# Designing a minibinder against a TfoX N-terminal domain-containing protein

The target was a bacterial TfoX N-terminal domain-containing protein.

Target sequence: MPYNKEIEDRIDALIRTWPNIDKKKMFGGICYLINGNMCFGIWKDYLIVRASVETTGKKLQEKHVKPFDITGKPMKGWFMVEQEGWRTPEDLGVWLTIGKDFALTLPEK

Starting binder sequence: QNKKKYTVDNVSEAPFNDAKEAKDFLKENEKQKNFPEIIKEMKKQLNTMKKRLKKEGMDEVDKKQFKELLKLLDEVEKRQ

Modelled complex:
Amino acid sequence: MPYNKEIEDRIDALIRTWPNIDKKKMFGGICYLINGNMCFGIWKDYLIVRASVETTGKKLQEKHVKPFDITGKPMKGWFMVEQEGWRTPEDLGVWLTIGKDFALTLPEK
Amino acid sequence: QNKKKYTVDNVSEAPFNDAKEAKDFLKENEKQKNFPEIIKEMKKQLNTMKKRLKKEGMDEVDKKQFKELLKLLDEVEKRQ
């Protein structure tokens, strides 16, 4: 399987009341969109998160956070988090909120 | 007027998951001065992702979409 379905189930449980959420297949995973803007997703066993370039730079200094580099180089404004960085629903929710808040700063698509 | 909506640096936000979204993106951006560079970068990124996922396991949906997208980009490039 290209990505961990149990992660999807955990995300869906946390965001079930969030308005204007869509899911979309991506290479090796899935991505969630708010108002048509990508906010977070799943690639294999990693949570991928979108944020400003500044926030991404800060988060990459944290334990369990790695560059999202599927294209061959780190994608600006994206990072990925190993499962140990979101063991609890509370921790997962923090990461999801980061992606949501950034996507909401973008023009609706 | 040449609006620089997309640069090589933000190609990762391009609709790379299916041919319809890629086609709409390319149509919206085909008049940009740097459009040939955008196409080249999209092809480079898609081939890199394909190569990486091929090593780690690639499902049939991914295989089909890589094929369709790379074919679309080749066709658009020929029109340049």

All structures and outcomes here came from comparing computed predictions, and none was measured.

Design 1. The first replacement was L to F at position 46, in the binder's second helix. Judged against the starting design, its predicted hold on the target was neither firmer nor looser. L46 had only grazed the target's F27, whereas the larger F46 rested against it. The closer contact brought no clear benefit, so the starting design remained the running best.

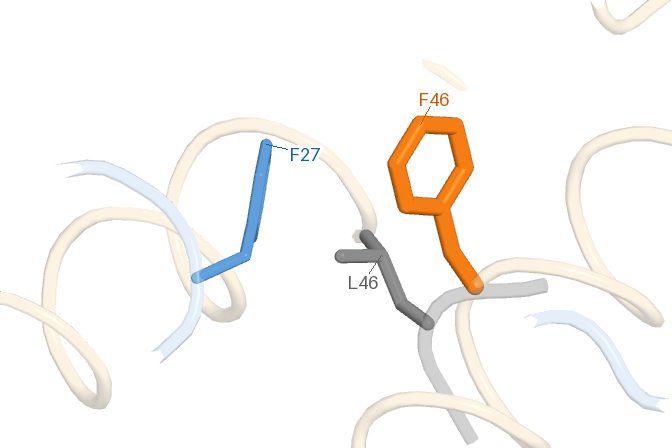
L to F at position 46 beside target F27, with the old side chain in gray, the new one in orange and the target in blue. Dashes in these pictures mark polar contacts in a single prediction; the text counts only contacts that most of the models share.

Design 2. This design combined N to I at position 17, in a loop, with E to D at position 56, in helix 2. Predicted affinity improved over the running best. N17 had touched only the target's M26, while the hydrophobic I17 also reached its K24 and M38, a plausible match for that methionine-rich patch. The shorter D56 kept the salt bridge to target K44. Both replacements were carried forward, though neither could be credited alone.

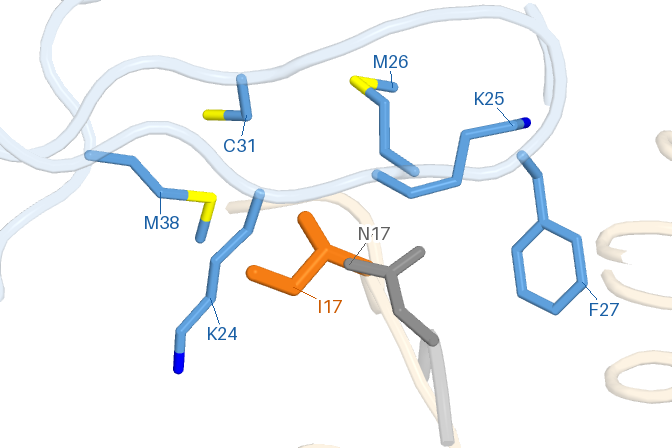
N to I at position 17, with target K24, K25, M26, F27, C31 and M38.

Design 3. Replacing Q with R at position 65, in helix 3, improved modelled binding relative to the running best. Q65 had lain against target F27, and the longer arginine also reached target K25 and M26, despite bringing its positive charge near the lysine's. The binder shifted as well: its I17 lost its contacts, while its P15 gained a backbone hydrogen bond with target F27 and contacts with target I70 and T71. The benefit may have come partly from this rearrangement. R65 was kept.

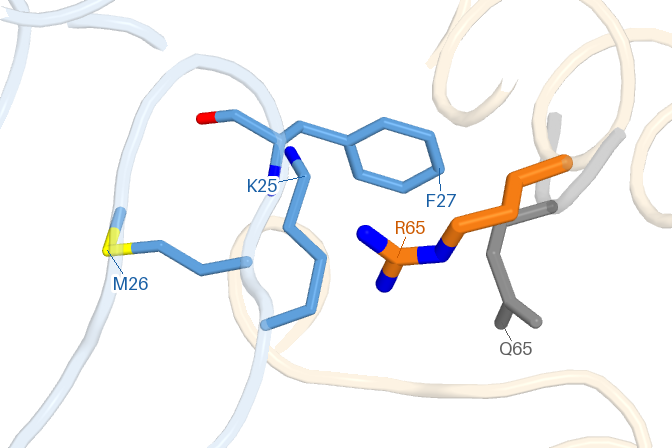
Q to R at position 65, with target K25, M26 and F27.

Design 4. Next came P to G at position 15, in a loop, together with L to F at position 53, in helix 2. The result was predicted to be a far looser binder than the running best, and both were dropped. G15 lost proline's backbone hydrogen bond and its contacts with target I70, T71 and M75, while F53 traded target G28 for I70. As the binder shifted, its I17 regained some contacts but its F16 lost several. A floppier loop, a bulkier helix residue or both could have been responsible.

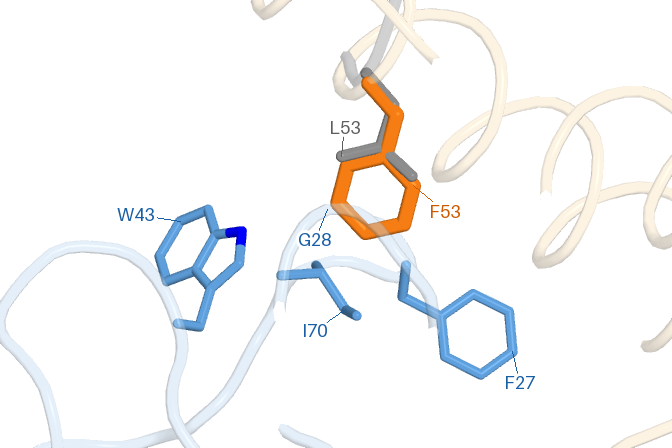
L to F at position 53, with target F27, G28, W43 and I70, and the old binder overlaid on the new pose.

Design 5. In terms of predicted binding, D to E at position 62, in helix 3, was a large step backward from the running best. D62 had formed a salt bridge with target K25, touched target F27 and hydrogen-bonded to the backbone of target G28. With E62, the binder could not be placed reliably. Since the charge was unchanged, this network probably depended on aspartate's shorter reach. D62 stayed.

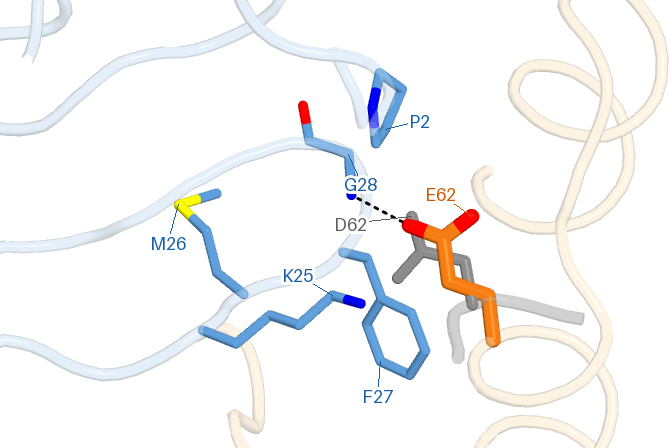
D to E at position 62, with target P2, K25, M26, F27 and G28.

Design 6. I'd call the pairing of E to D at position 41, in helix 2, and F to L at position 66, in helix 3, a predicted loser against the running best. D41 gave up the salt bridge that E41 had made with target K73. L66 still touched target F27, but the binder's L46, L53 and V61 each lost a contact. Either the shorter acid or the missing aromatic ring might have explained the decline, and neither replacement was kept.

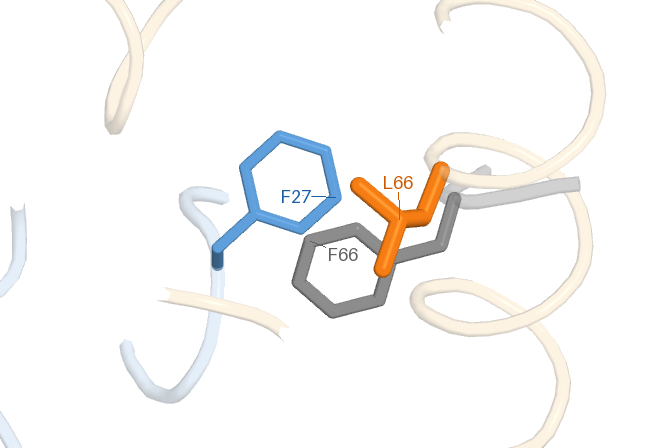
F to L at position 66, beside target F27.

Design 7. With D to E at position 59, in the loop between helices 2 and 3, the computed hold on the target was looser than the running best's. E59 preserved both the contact with target P2 and the salt bridge with target K25, so the local contacts did not explain it. Farther away, the binder's P15 lost its backbone hydrogen bond and its contacts with target I70 and M75, suggesting that the longer side chain altered how the binder sat. D59 was retained.

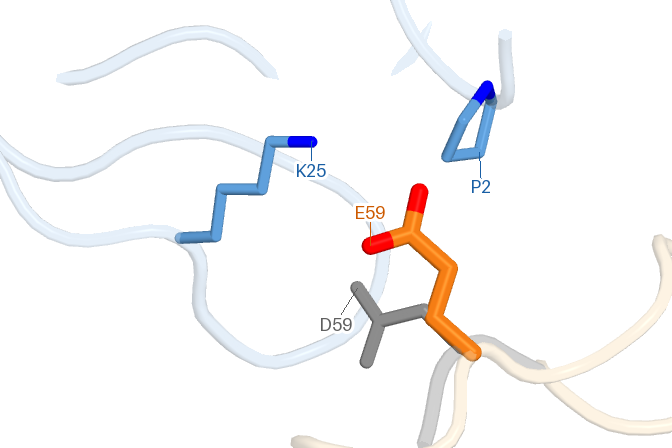
D to E at position 59, with target P2 and K25, and the old binder overlaid on the new pose.

Design 8. For L to V at position 53, in helix 2, predicted affinity declined steeply from the running best. L53 had nestled against the target's F27, G28 and W43, and the valine design yielded no dependable model of the complex. Valine is shorter and less comfortable in a helix, so it may have underfilled this aromatic patch or unsettled the helix. The leucine stayed.

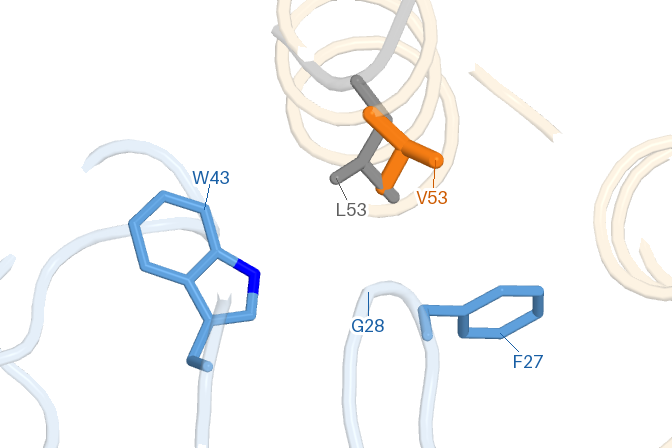
L to V at position 53, overlaid on the earlier pose, with target F27, G28 and W43.

Design 9. What M to E at position 49 did to modelled binding was reduce it sharply relative to the running best. From helix 2, M49 had reached the target's F27, I70 and T71. No trustworthy arrangement emerged with glutamate. Burying a charge against this largely nonpolar surface would probably be costly, and the replacement was discarded.

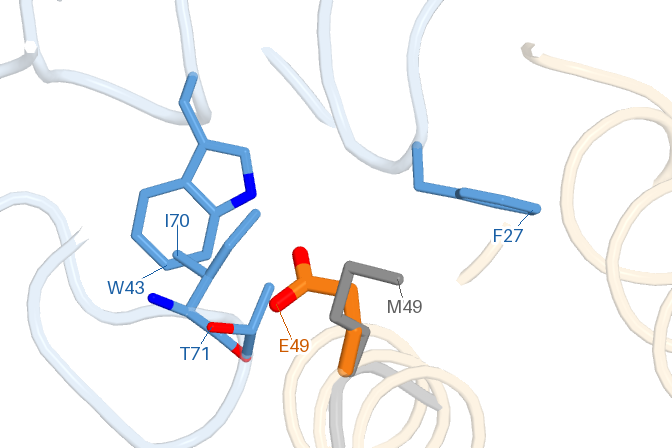
M to E at position 49, overlaid on the earlier pose, with target F27, W43, I70 and T71.

Design 10. Here the replacement was D to N at position 59, and the resulting binder was predicted to be looser than the running best. This loop residue still touched target P2 but, now neutral, lost its salt bridge with target K25. The binder's D62 lost its own bridge to that lysine, and V61 lost contact with it too. Taken with design 7, this suggested that both charge and length mattered, and D59 remained.

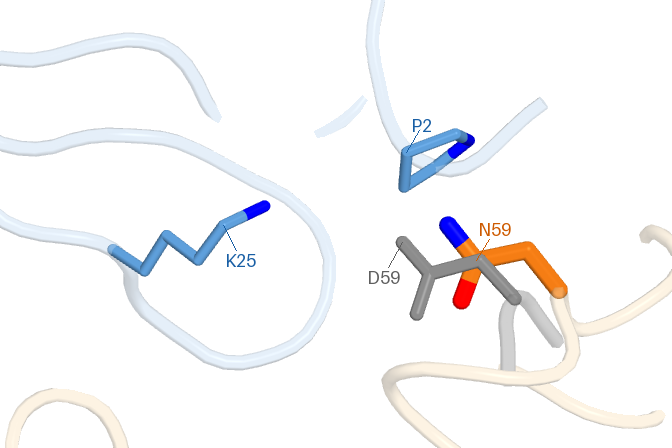
D to N at position 59, with target P2 and K25.

Design 11. In terms of expected binding, A to P at position 14, in a loop, was a step backward from the running best. A14 had merely brushed target F27, and P14 settled against target M75. However, the binder's neighbouring P15 and F16 lost their backbone hydrogen bonds to target F27 and K24, and F16 parted from target M26. A second consecutive proline may have forced the loop into a less suitable shape. It was not kept.

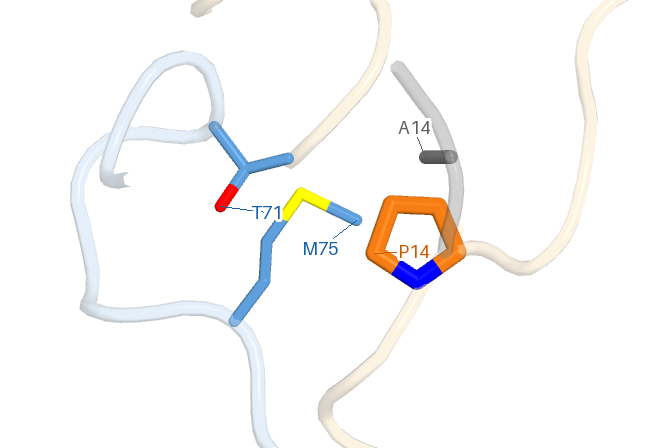
A to P at position 14, with target T71 and M75, and the old binder overlaid on the new pose.

Design 12. I'd call F to R at position 16, in the same loop, a heavy loser for predicted binding compared with the running best. F16 had sat among the target's M26, C31, M38, I48, M75 and W78, with a backbone hydrogen bond to target K24. The arginine design found no convincing position on the target. A pocket so rich in sulfur-containing and nonpolar side chains likely suited an aromatic ring much better than a charge, and F16 stayed.

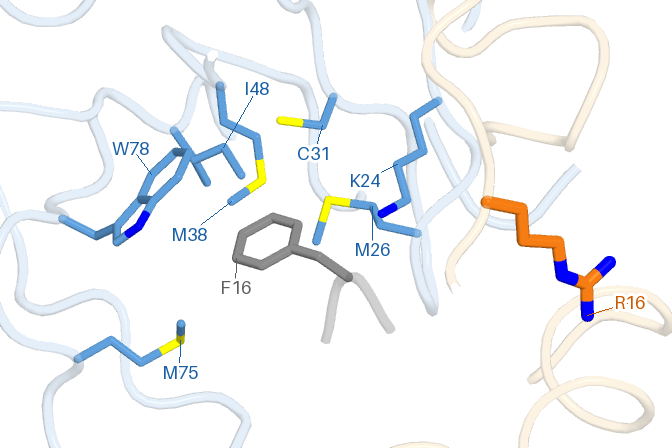
F to R at position 16, overlaid on the earlier pose, with target K24, M26, C31, M38, I48, M75 and W78.

Design 13. Judged against the running best, L to V at position 46 gave a far looser predicted hold. By this stage L46, in helix 2, rested against target F27. V46 made no consistent contact, and the binder's P15 lost its backbone hydrogen bond and its contacts with target I70 and T71. Since phenylalanine had been tolerated in the starting design, the position seemed to need at least leucine's reach. L46 was retained.

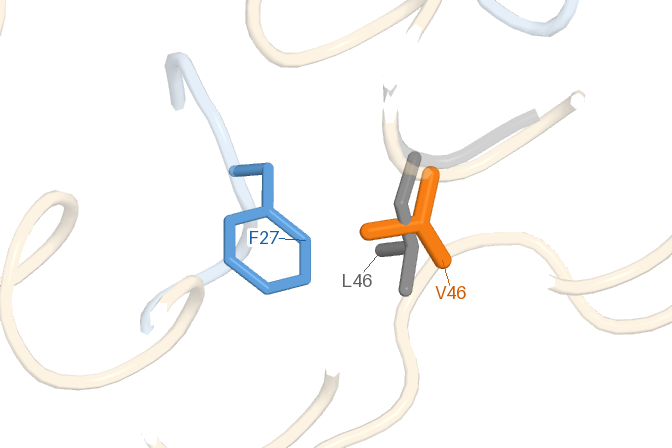
L to V at position 46, beside target F27.

Design 14. With M to F at position 49, in helix 2, computed affinity fell far below the running best's. The complex was too uncertain to show what became of methionine's contacts with target F27, I70 and T71. Together with the glutamate result, this suggested that being hydrophobic was not enough, and that the site favored a slim, flexible, uncharged chain. M49 stayed.

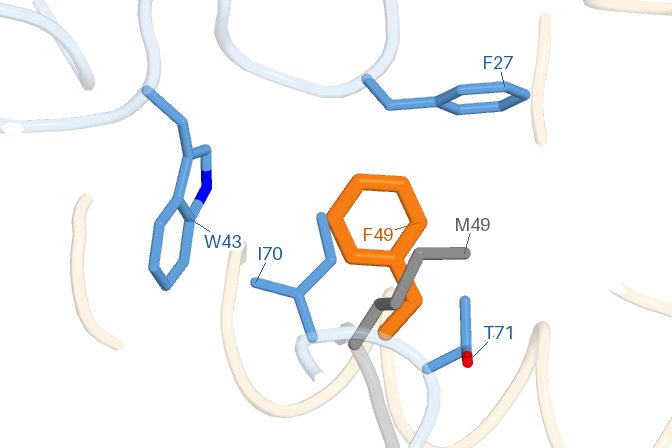
M to F at position 49, with target F27, W43, I70 and T71.

Design 15. The loop replacement P to S at position 15 reduced predicted binding relative to the running best. P15 had touched target I70, T71 and M75 and shared a backbone hydrogen bond with target F27, which S15 only skimmed. Next door, the binder's F16 lost its hydrogen bond to target K24 and its contacts with target C31 and I48. Proline's rigidity probably helped position both residues, which also fitted the glycine result in design 4. The serine was dropped.

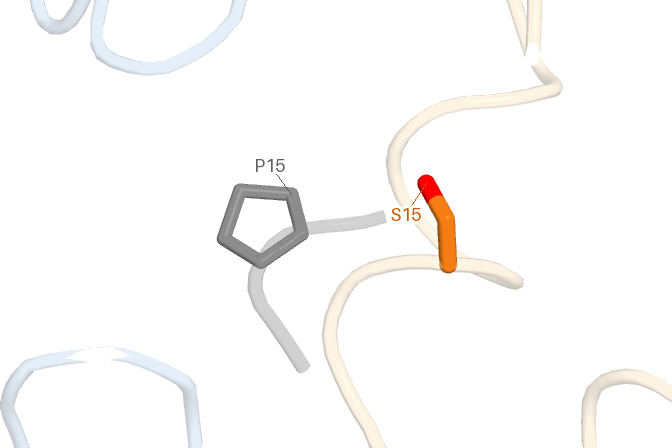
P to S at position 15, with the old binder overlaid on the new pose.

Design 16. This time the replacement was Q to Y at position 45, in helix 2, and the result was modelled as a tighter binder than the running best. Y45 kept glutamine's contact with target T71 and added target K73, plausibly because a broad ring can lie along a lysine's hydrocarbon stem. Elsewhere, the binder's Y6 gained a contact with target M38, while its E41 lost the salt bridge to target K73. The gains apparently outweighed that loss, and Y45 was carried forward.

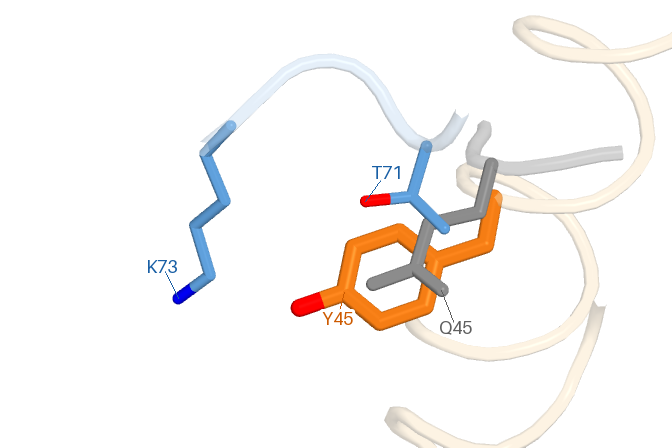
Q to Y at position 45, with target T71 and K73.

Design 17. In terms of predicted binding, R to L at position 52, in helix 2, was a major step backward from the running best. R52 had made both a salt bridge to target D69 and a hydrogen bond to its backbone, while leaning on target I70. With leucine, the binder's placement was unresolved. Leucine could supply neither polar interaction, which was the likely cause, and R52 stayed.

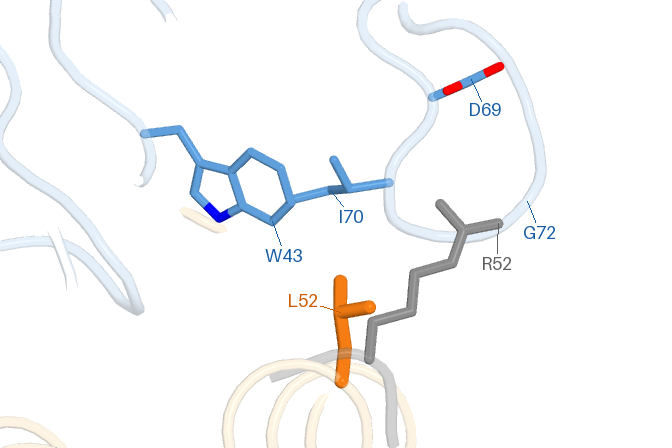
R to L at position 52, with target W43, D69, I70 and G72.

The best overall was design 16, which carried N to I at position 17, Q to Y at position 45, E to D at position 56 and Q to R at position 65. It was predicted to bind far better than the starting design, and its interface was modelled with confidence.

Final binder sequence: QNKKKYTVDNVSEAPFIDAKEAKDFLKENEKQKNFPEIIKEMKKYLNTMKKRLKKDGMDEVDKKRFKELLKLLDEVEKRQ

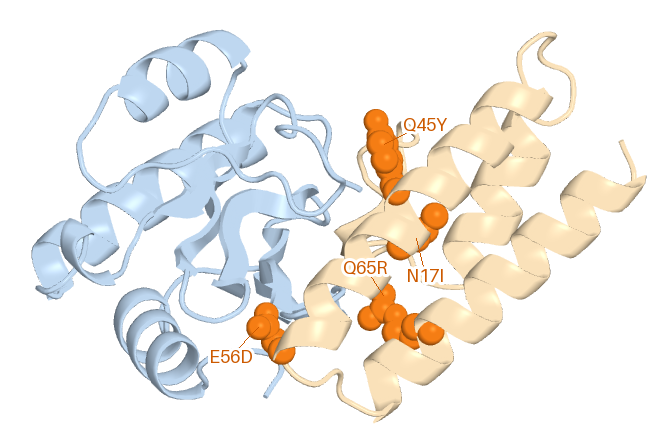
The final complex, with the target in pale blue, the binder in pale orange and the side chains that differ from the start as orange spheres.

So what did this target want? The predictions favored a binder that surrounded target F27 with well-fitted hydrophobic side chains from two helices: L46, M49, L53, F66 and L69. Position 46 seemed to need leucine or something larger, position 49 a flexible methionine, and position 53 a leucine. A second anchor came from the binder's loop, where a rigid P15 paired with the target's backbone and an aromatic F16 occupied the methionine-rich pocket.

Around that core, the predictions favored arginine at binder position 52 to engage target D69, and short acids at positions 59 and 62 near target K25, although only D62 kept that salt bridge in the final model. Arginine at position 65 and tyrosine at position 45 each widened the contact and improved predicted binding. The binder's I17 and D56 were tested only as a pair, and I17 ended up outside the interface.

The predictions argued against valine at binder positions 46 and 53, arginine in place of F16, an acid or a ring at 49, and leucine at 52. They also disfavored lengthening the aspartates at 59 and 62, neutralizing D59, removing P15 or adding a proline just before it.